Student: A lone tryptophan sits among alanines on a helix of my target, the HicB-like antitoxin of toxin-antitoxin system domain-containing protein from Bacillota.

The target sequence is: MKTLSDYMKMNYRMEIVEDAEEGGFVVSFPELSGCLTCGDTKEKAIVNAIDAKRAWFEAALEAGMEINIPGAPSKDI

The starting minibinder is: DVEDLKLAYVRLKVAYRAFRKELEEENVKDAKRFLRMFIRYGRKALLEVFPDEEEVFDKMVEAGKEEDWDEAIALMKRLIRRFRRAQ

Modelled complex:
Amino acid sequence: MKTLSDYMKMNYRMEIVEDAEEGGFVVSFPELSGCLTCGDTKEKAIVNAIDAKRAWFEAALEAGMEINIPGAPSKDI
Amino acid sequence: DVEDLKLAYVRLKVAYRAFRKELEEENVKDAKRFLRMFIRYGRKALLEVFPDEEEVFDKMVEAGKEEDWDEAIALMKRLIRRFRRAQ
Repeated sequence: MKTLSDYMKMNYRMEIVEDAEEGGFVVSFPELSGCLTCGDTKEKAIVNAIDAKRAWFEAALEAGMEINIPGAPSKDI
Repeated sequence: DVEDLKLAYVRLKVAYRAFRKELEEENVKDAKRFLRMFIRYGRKALLEVFPDEEEVFDKMVEAGKEEDWDEAIALMKRLIRRFRRAQ
């Protein structure tokens, strides 16, 4: 069983996009559904994203939700 | 359904944690931004599962406008607990 520490060491993709509507930046981890945050600057948004990722794993483990491995393996093979 | 409820719970927890962090750092603008995010995700998810809780979101909006953070926290915690129990 993987722990929070194990998942935090994995290399999930991070995407940063300017928020045209509210200003600032939105940061997301597309491999972790619904794991996103924002911030007024790129630096703040990245710091928030690391915390958001940690919170996402904590909640997912508590709920027993399936967590994707980065580069999601094909389970048909 | 079961996985959708788990995802909704996870999204609310992420928004709540971000809200609490910004509030503790006295970043009121960002705290309000994450409160709005919590409300958006919660309203969508709750209307599908607990339509009787719509009034709570109106109270959250009011709490944010008045910067009544104790009320906002209590309401957010109430909803998070409701989703957790639904699993």

Tutor: Every structure and change in binding we discuss is computed, not measured. That tryptophan is the target's Trp56. The binder's first helix lies against it, while the second meets a target strand around Thr37 and Cys38.

Student: Suppose the binder takes isoleucine in place of Leu7, leucine in place of Val10, arginine in place of Val14 and glutamine in place of Arg33.

Tutor: Predicted binding is greatly reduced, and no reliable pose emerges. Both valines originally touch the target's Trp56, where larger side chains may not fit, and Arg33 pairs with its Glu22. Any of the replacements could be responsible.

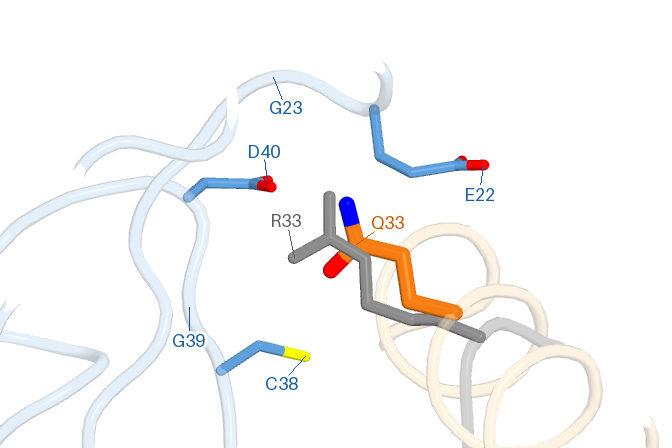
Glutamine in place of Arg33 near target Glu22 and Cys38, with the old side chain gray, the new orange and the target blue. Only one of the repeated predictions is pictured each time, with dashes for its possible hydrogen bonds; a bond that most other predictions lack is treated as absent in the text.

Student: What about tyrosine in place of Lys6, arginine in place of Tyr9, methionine in place of Val10 and tyrosine in place of Asp30?

Tutor: This is predicted to diminish binding sharply, again without a dependable pose. It puts at risk the hydrogen bonds from Lys6 to the target's Gly64 backbone and from Tyr9 to its Glu62.

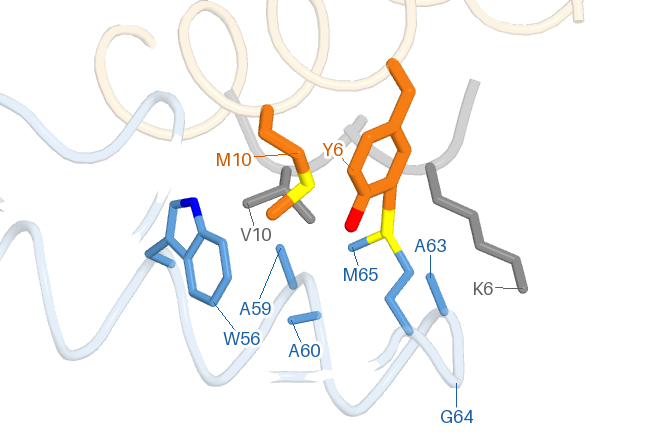
Methionine in place of Val10 and tyrosine in place of Lys6, near target Trp56 and Met65.

Student: And lysine in place of Arg17, with methionine in place of Arg84?

Tutor: Predicted binding is essentially unchanged, so the starting design stays. Lysine keeps the salt bridge to the target's Glu58. Methionine merely rests against its Glu62, suggesting that Arg84's salt bridge there is dispensable.

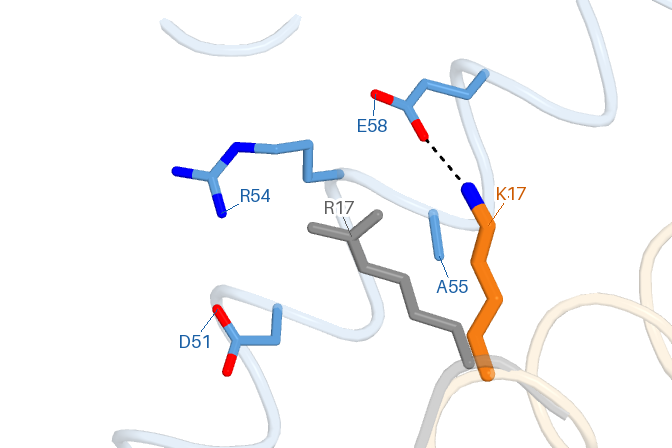
Lysine in place of Arg17, near target Ala55 and Glu58.

Student: Take isoleucine in place of Glu3, phenylalanine in place of Val14, leucine in place of Phe34 and asparagine in place of Arg84.

Tutor: Predicted binding falls steeply. Phe14 reaches further, to the target's Leu36 and Ala52, but Leu34 loses its Thr37, and the binder's Tyr9 and Asn84 are both off its Glu62. The bulky ring may push the first helix out of position.

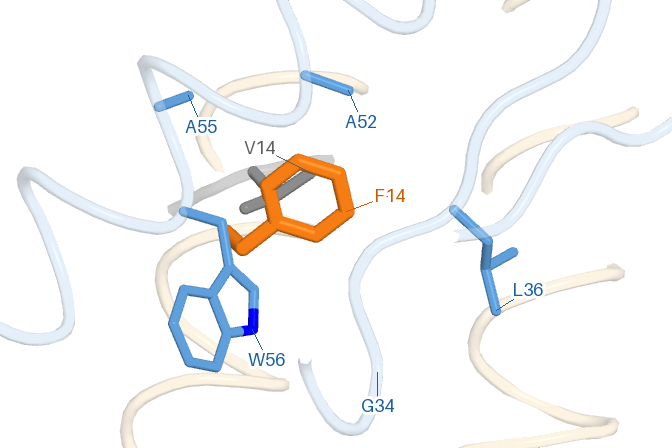
Phenylalanine in place of Val14, near target Leu36, Ala52 and Trp56.

Student: How about leucine in place of Arg17, lysine in place of Glu22, glutamate in place of Asp30 and glutamate in place of Arg33?

Tutor: Predicted binding is much reduced, with no trustworthy pose. Charge is a plausible cause: the binder's Glu22 pairs with the target's Lys44, and Arg33 with the target's own Glu22, so both reversals could turn attraction into repulsion.

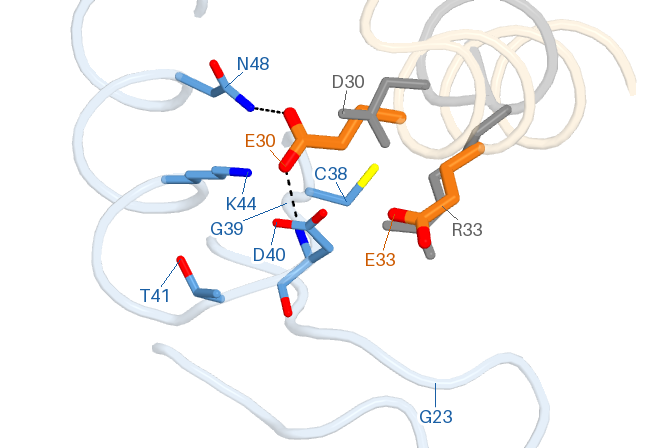
Glutamates in place of Arg33 and Asp30, near target Cys38 and Asp40.

Student: What do phenylalanine in place of Lys6 and leucine in place of Met37 do?

Tutor: They are predicted to diminish binding greatly. Phe6 finds the target's Trp56 but cannot make lysine's hydrogen bond to its Gly64, and the binder's Leu7 and Tyr9 lose contacts too. Position 37 only grazes the target either way.

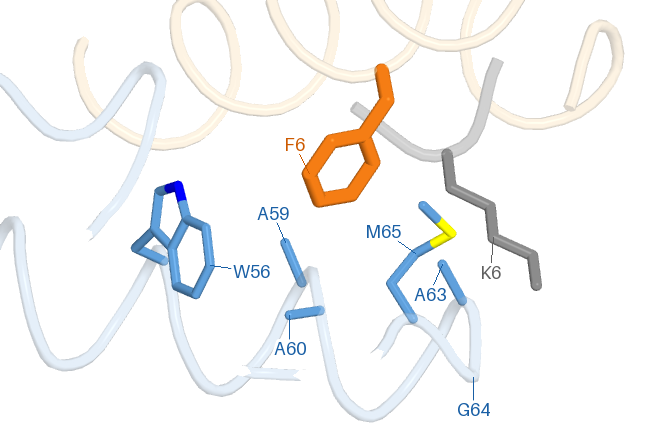
Phenylalanine in place of Lys6, near target Trp56, Gly64 and Met65.

Student: Consider asparagine in place of Leu7, leucine in place of Arg11, leucine in place of Arg17 and aspartate in place of Glu22.

Tutor: Predicted binding is reduced. Salt bridges to the target's Glu58 and Lys44 vanish, since leucine is uncharged and aspartate perhaps too short. Positions 7 and 11 also loosen their hold on its Met65 and Gly34.

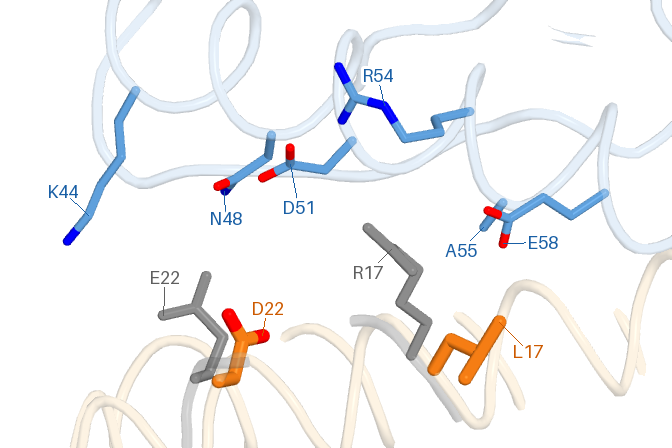
Leucine in place of Arg17 and aspartate in place of Glu22, near target Glu58 and Lys44.

Student: And arginine in place of Lys21, with tryptophan in place of Met37?

Tutor: Predicted binding is improved, making this the best design so far. Both old residues hardly reach the target. Arg21 now hydrogen-bonds to its Thr37 and lies against its Asn48, while Trp37 covers its Leu36 and Thr37. Longer reach and a broad ring probably fill a gap, though their shares cannot be separated.

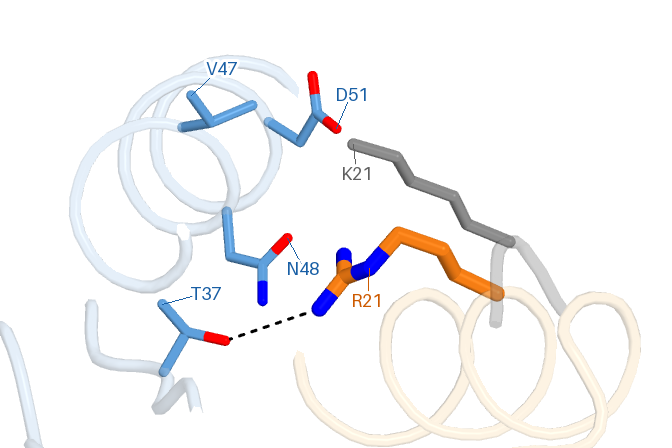
Arginine in place of Lys21, near target Thr37, Asn48 and Asp51.

Student: From there, what of phenylalanine in place of Leu7 and asparagine in place of Arg11?

Tutor: The predicted loss of binding is large. Phe7 touches the target's Ser33 and Met65 just as leucine does, while the shorter Asn11 only brushes its Gly34. These contacts do not explain so big a drop.

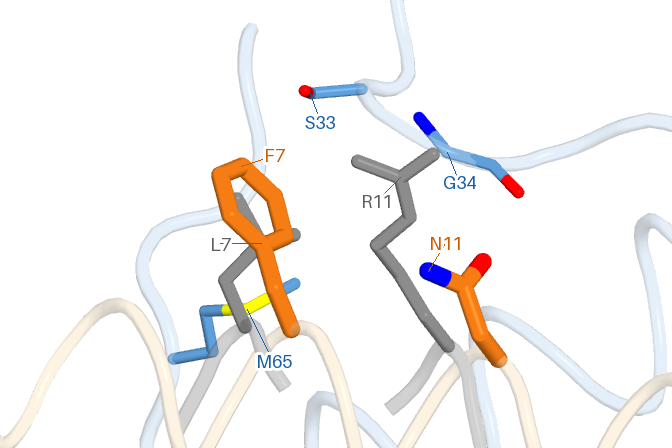
Phenylalanine in place of Leu7 and asparagine in place of Arg11, near target Ser33, Gly34 and Met65.

Student: Tyrosine in place of Phe34, with aspartate in place of Arg84?

Tutor: That is predicted to diminish binding. Tyr34 adds a hydrogen bond to the target's Cys38 backbone, but Arg21 loses its bond to the target's Thr37. Asp84 leaves the target's Glu62, possibly repelled by the like charge.

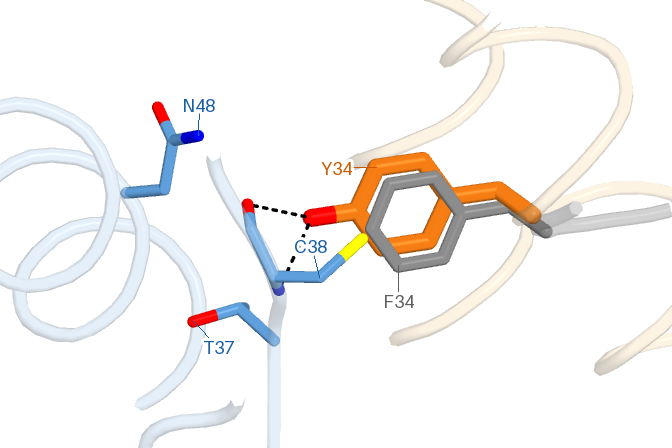
Tyrosine in place of Phe34, near target Thr37 and Cys38.

Student: What about asparagine in place of Phe34 and phenylalanine in place of Arg84?

Tutor: This pair is predicted to boost binding and becomes the best design so far. Asn34 only skims the target's strand, but the binder's Asp30 and Trp37 now reach its Cys38, perhaps because removing the ring lets the helix settle. Phe84 leans on the target's Glu62 without a salt bridge.

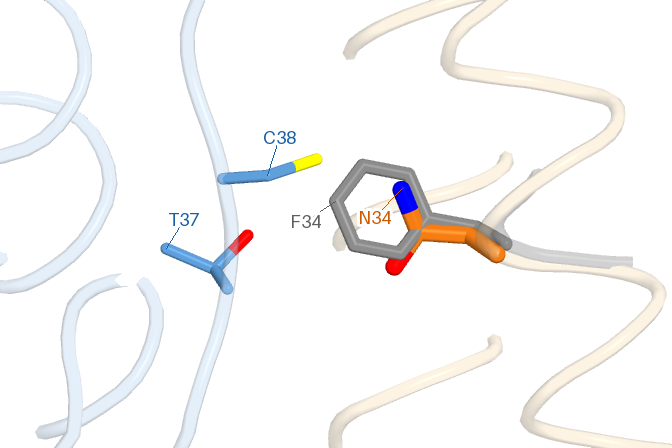
Asparagine in place of Phe34, near target Thr37 and Cys38.

Student: Then isoleucine in place of Arg21 and leucine in place of Trp37?

Tutor: Predicted binding is reduced. Isoleucine cannot reproduce arginine's hydrogen bonds to the target's Thr37 and Asn48, or its salt bridge to Asp51. Leucine touches only the target's Leu36, whereas tryptophan extends to Cys38.

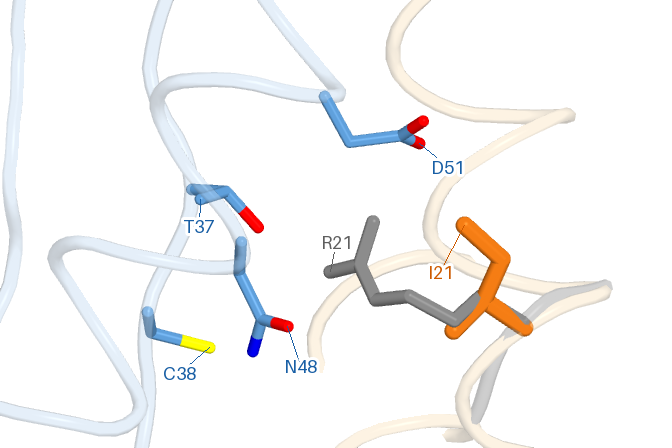
Isoleucine in place of Arg21, near target Thr37, Asn48 and Asp51.

Student: And proline in place of Asn34, with methionine in place of Trp37?

Tutor: Predicted binding drops. Methionine keeps tryptophan's partners and adds the target's Val26, but Pro34 loses touch, and Arg21's bond to the target's Thr37 goes. Proline lacks a backbone hydrogen-bond donor and may distort the second helix.

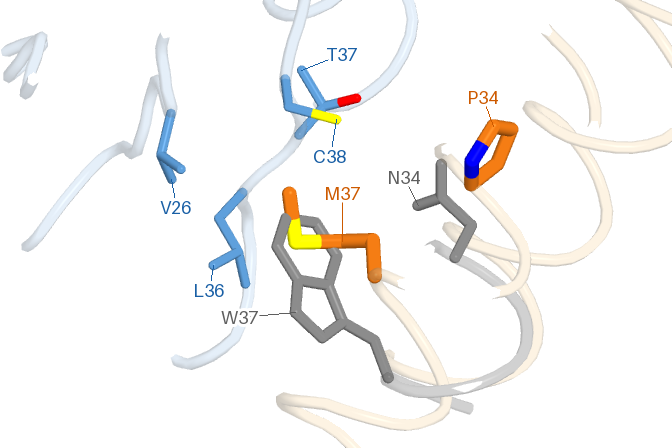
Methionine in place of Trp37 and proline in place of Asn34, near target Val26, Leu36, Thr37 and Cys38.

Student: How do methionine in place of Lys29 and arginine in place of Tyr41 fare?

Tutor: They are predicted to diminish binding. Uncharged methionine gives up Lys29's salt bridge to the target's Asp40, and Arg41, like tyrosine, hardly meets its Leu36, so it seems to offer little in return.

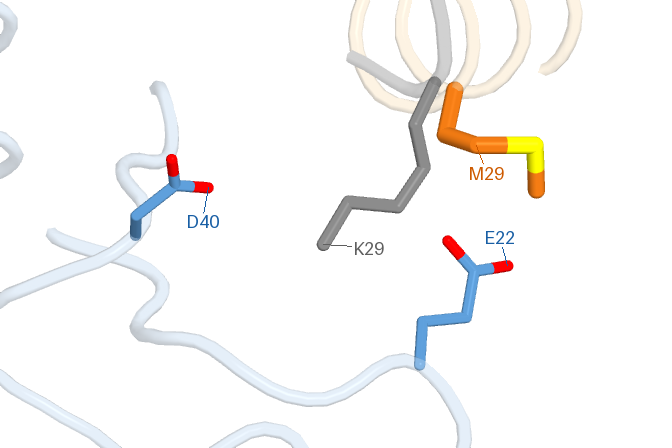
Methionine in place of Lys29, near target Glu22 and Asp40.

Student: Suppose we have lysine in place of Arg11, alanine in place of Tyr41, threonine in place of Val56 and alanine in place of Val61.

Tutor: Predicted binding is improved, so this is now the best design so far. Lys11 stays against the target's Gly34 but drops arginine's hydrogen bond to its Ser33. Ala41 and the two third-helix positions make no lasting target contact, leaving the gain unexplained.

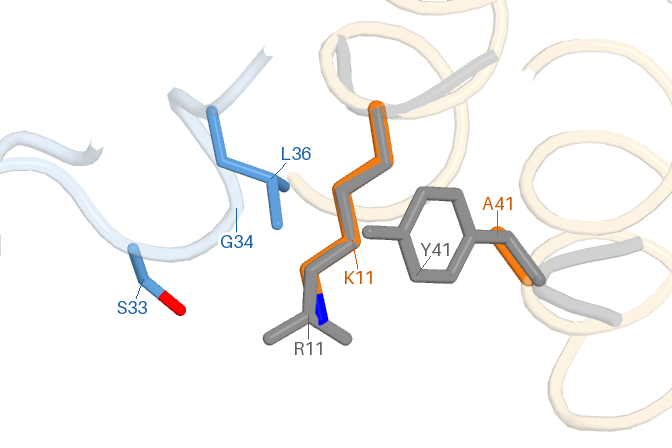
Lysine in place of Arg11 and alanine in place of Tyr41, near target Ser33, Gly34 and Leu36.

Student: And glutamate in place of Lys6, asparagine in place of Arg21, glutamate in place of Asp30 and tyrosine in place of Arg33?

Tutor: Predicted binding is greatly reduced. Glu6 loses the bond to the target's Gly64, Asn21 keeps only a hydrogen bond to its Asp51, and Tyr33 trades salt bridges with its Asp19 and Glu22 for nonpolar contact. Glu30 changes little. Stripping positive charge probably suits this acidic surface poorly.

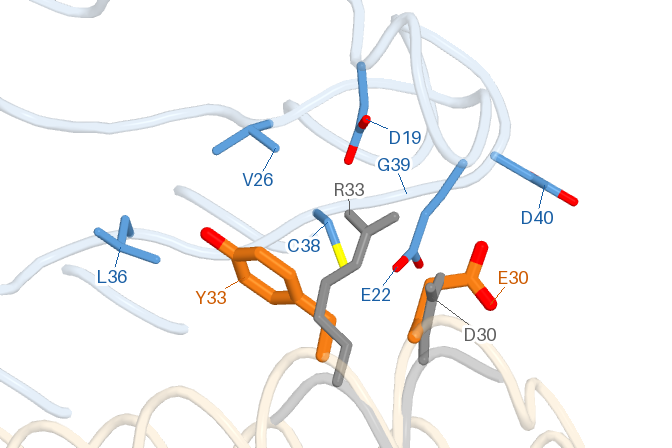
Tyrosine in place of Arg33 and glutamate in place of Asp30, near target Asp19, Glu22 and Asp40.

Student: Which design is best overall?

Tutor: The one carrying Lys11, Arg21, Asn34, Trp37, Ala41, Thr56, Ala61 and Phe84. Its predicted binding is greatly improved over the start, with a confidently modelled interface.

Its sequence is: DVEDLKLAYVKLKVAYRAFRRELEEENVKDAKRNLRWFIRAGRKALLEVFPDEEETFDKMAEAGKEEDWDEAIALMKRLIRRFFRAQ

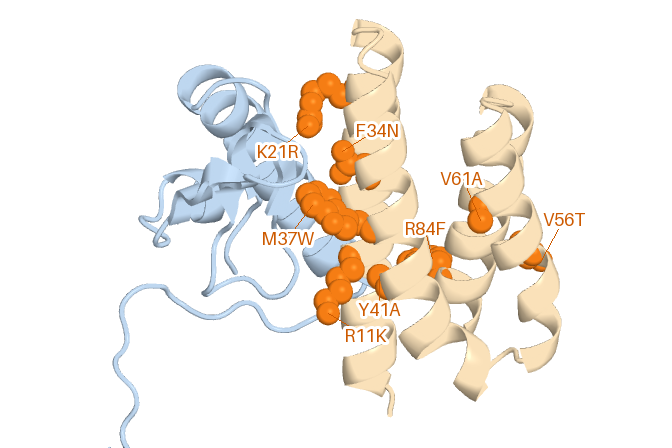
The final complex, with the target pale blue, the binder pale orange and side chains that differ from the start as orange spheres.

Student: So what does this target want from a binder?

Tutor: The predictions favor compact valines at binder positions 10 and 14 against the target's Trp56, leucine at 7 by its Met65, and Lys6 and Tyr9 bonding to its Gly64 and Glu62. They favor positive side chains at 17, 21, 29 and 33, facing its Glu58, Asp51, Asp40 and Glu22 respectively. Along its strand, they prefer tryptophan at binder position 37 beside a small asparagine at 34, while position 84 can be nonpolar.

They disfavor extra bulk near the target's Trp56 and Met65, removing or reversing those positive charges, and proline in the second helix. Because replacements always come in groups, each preference remains an inference.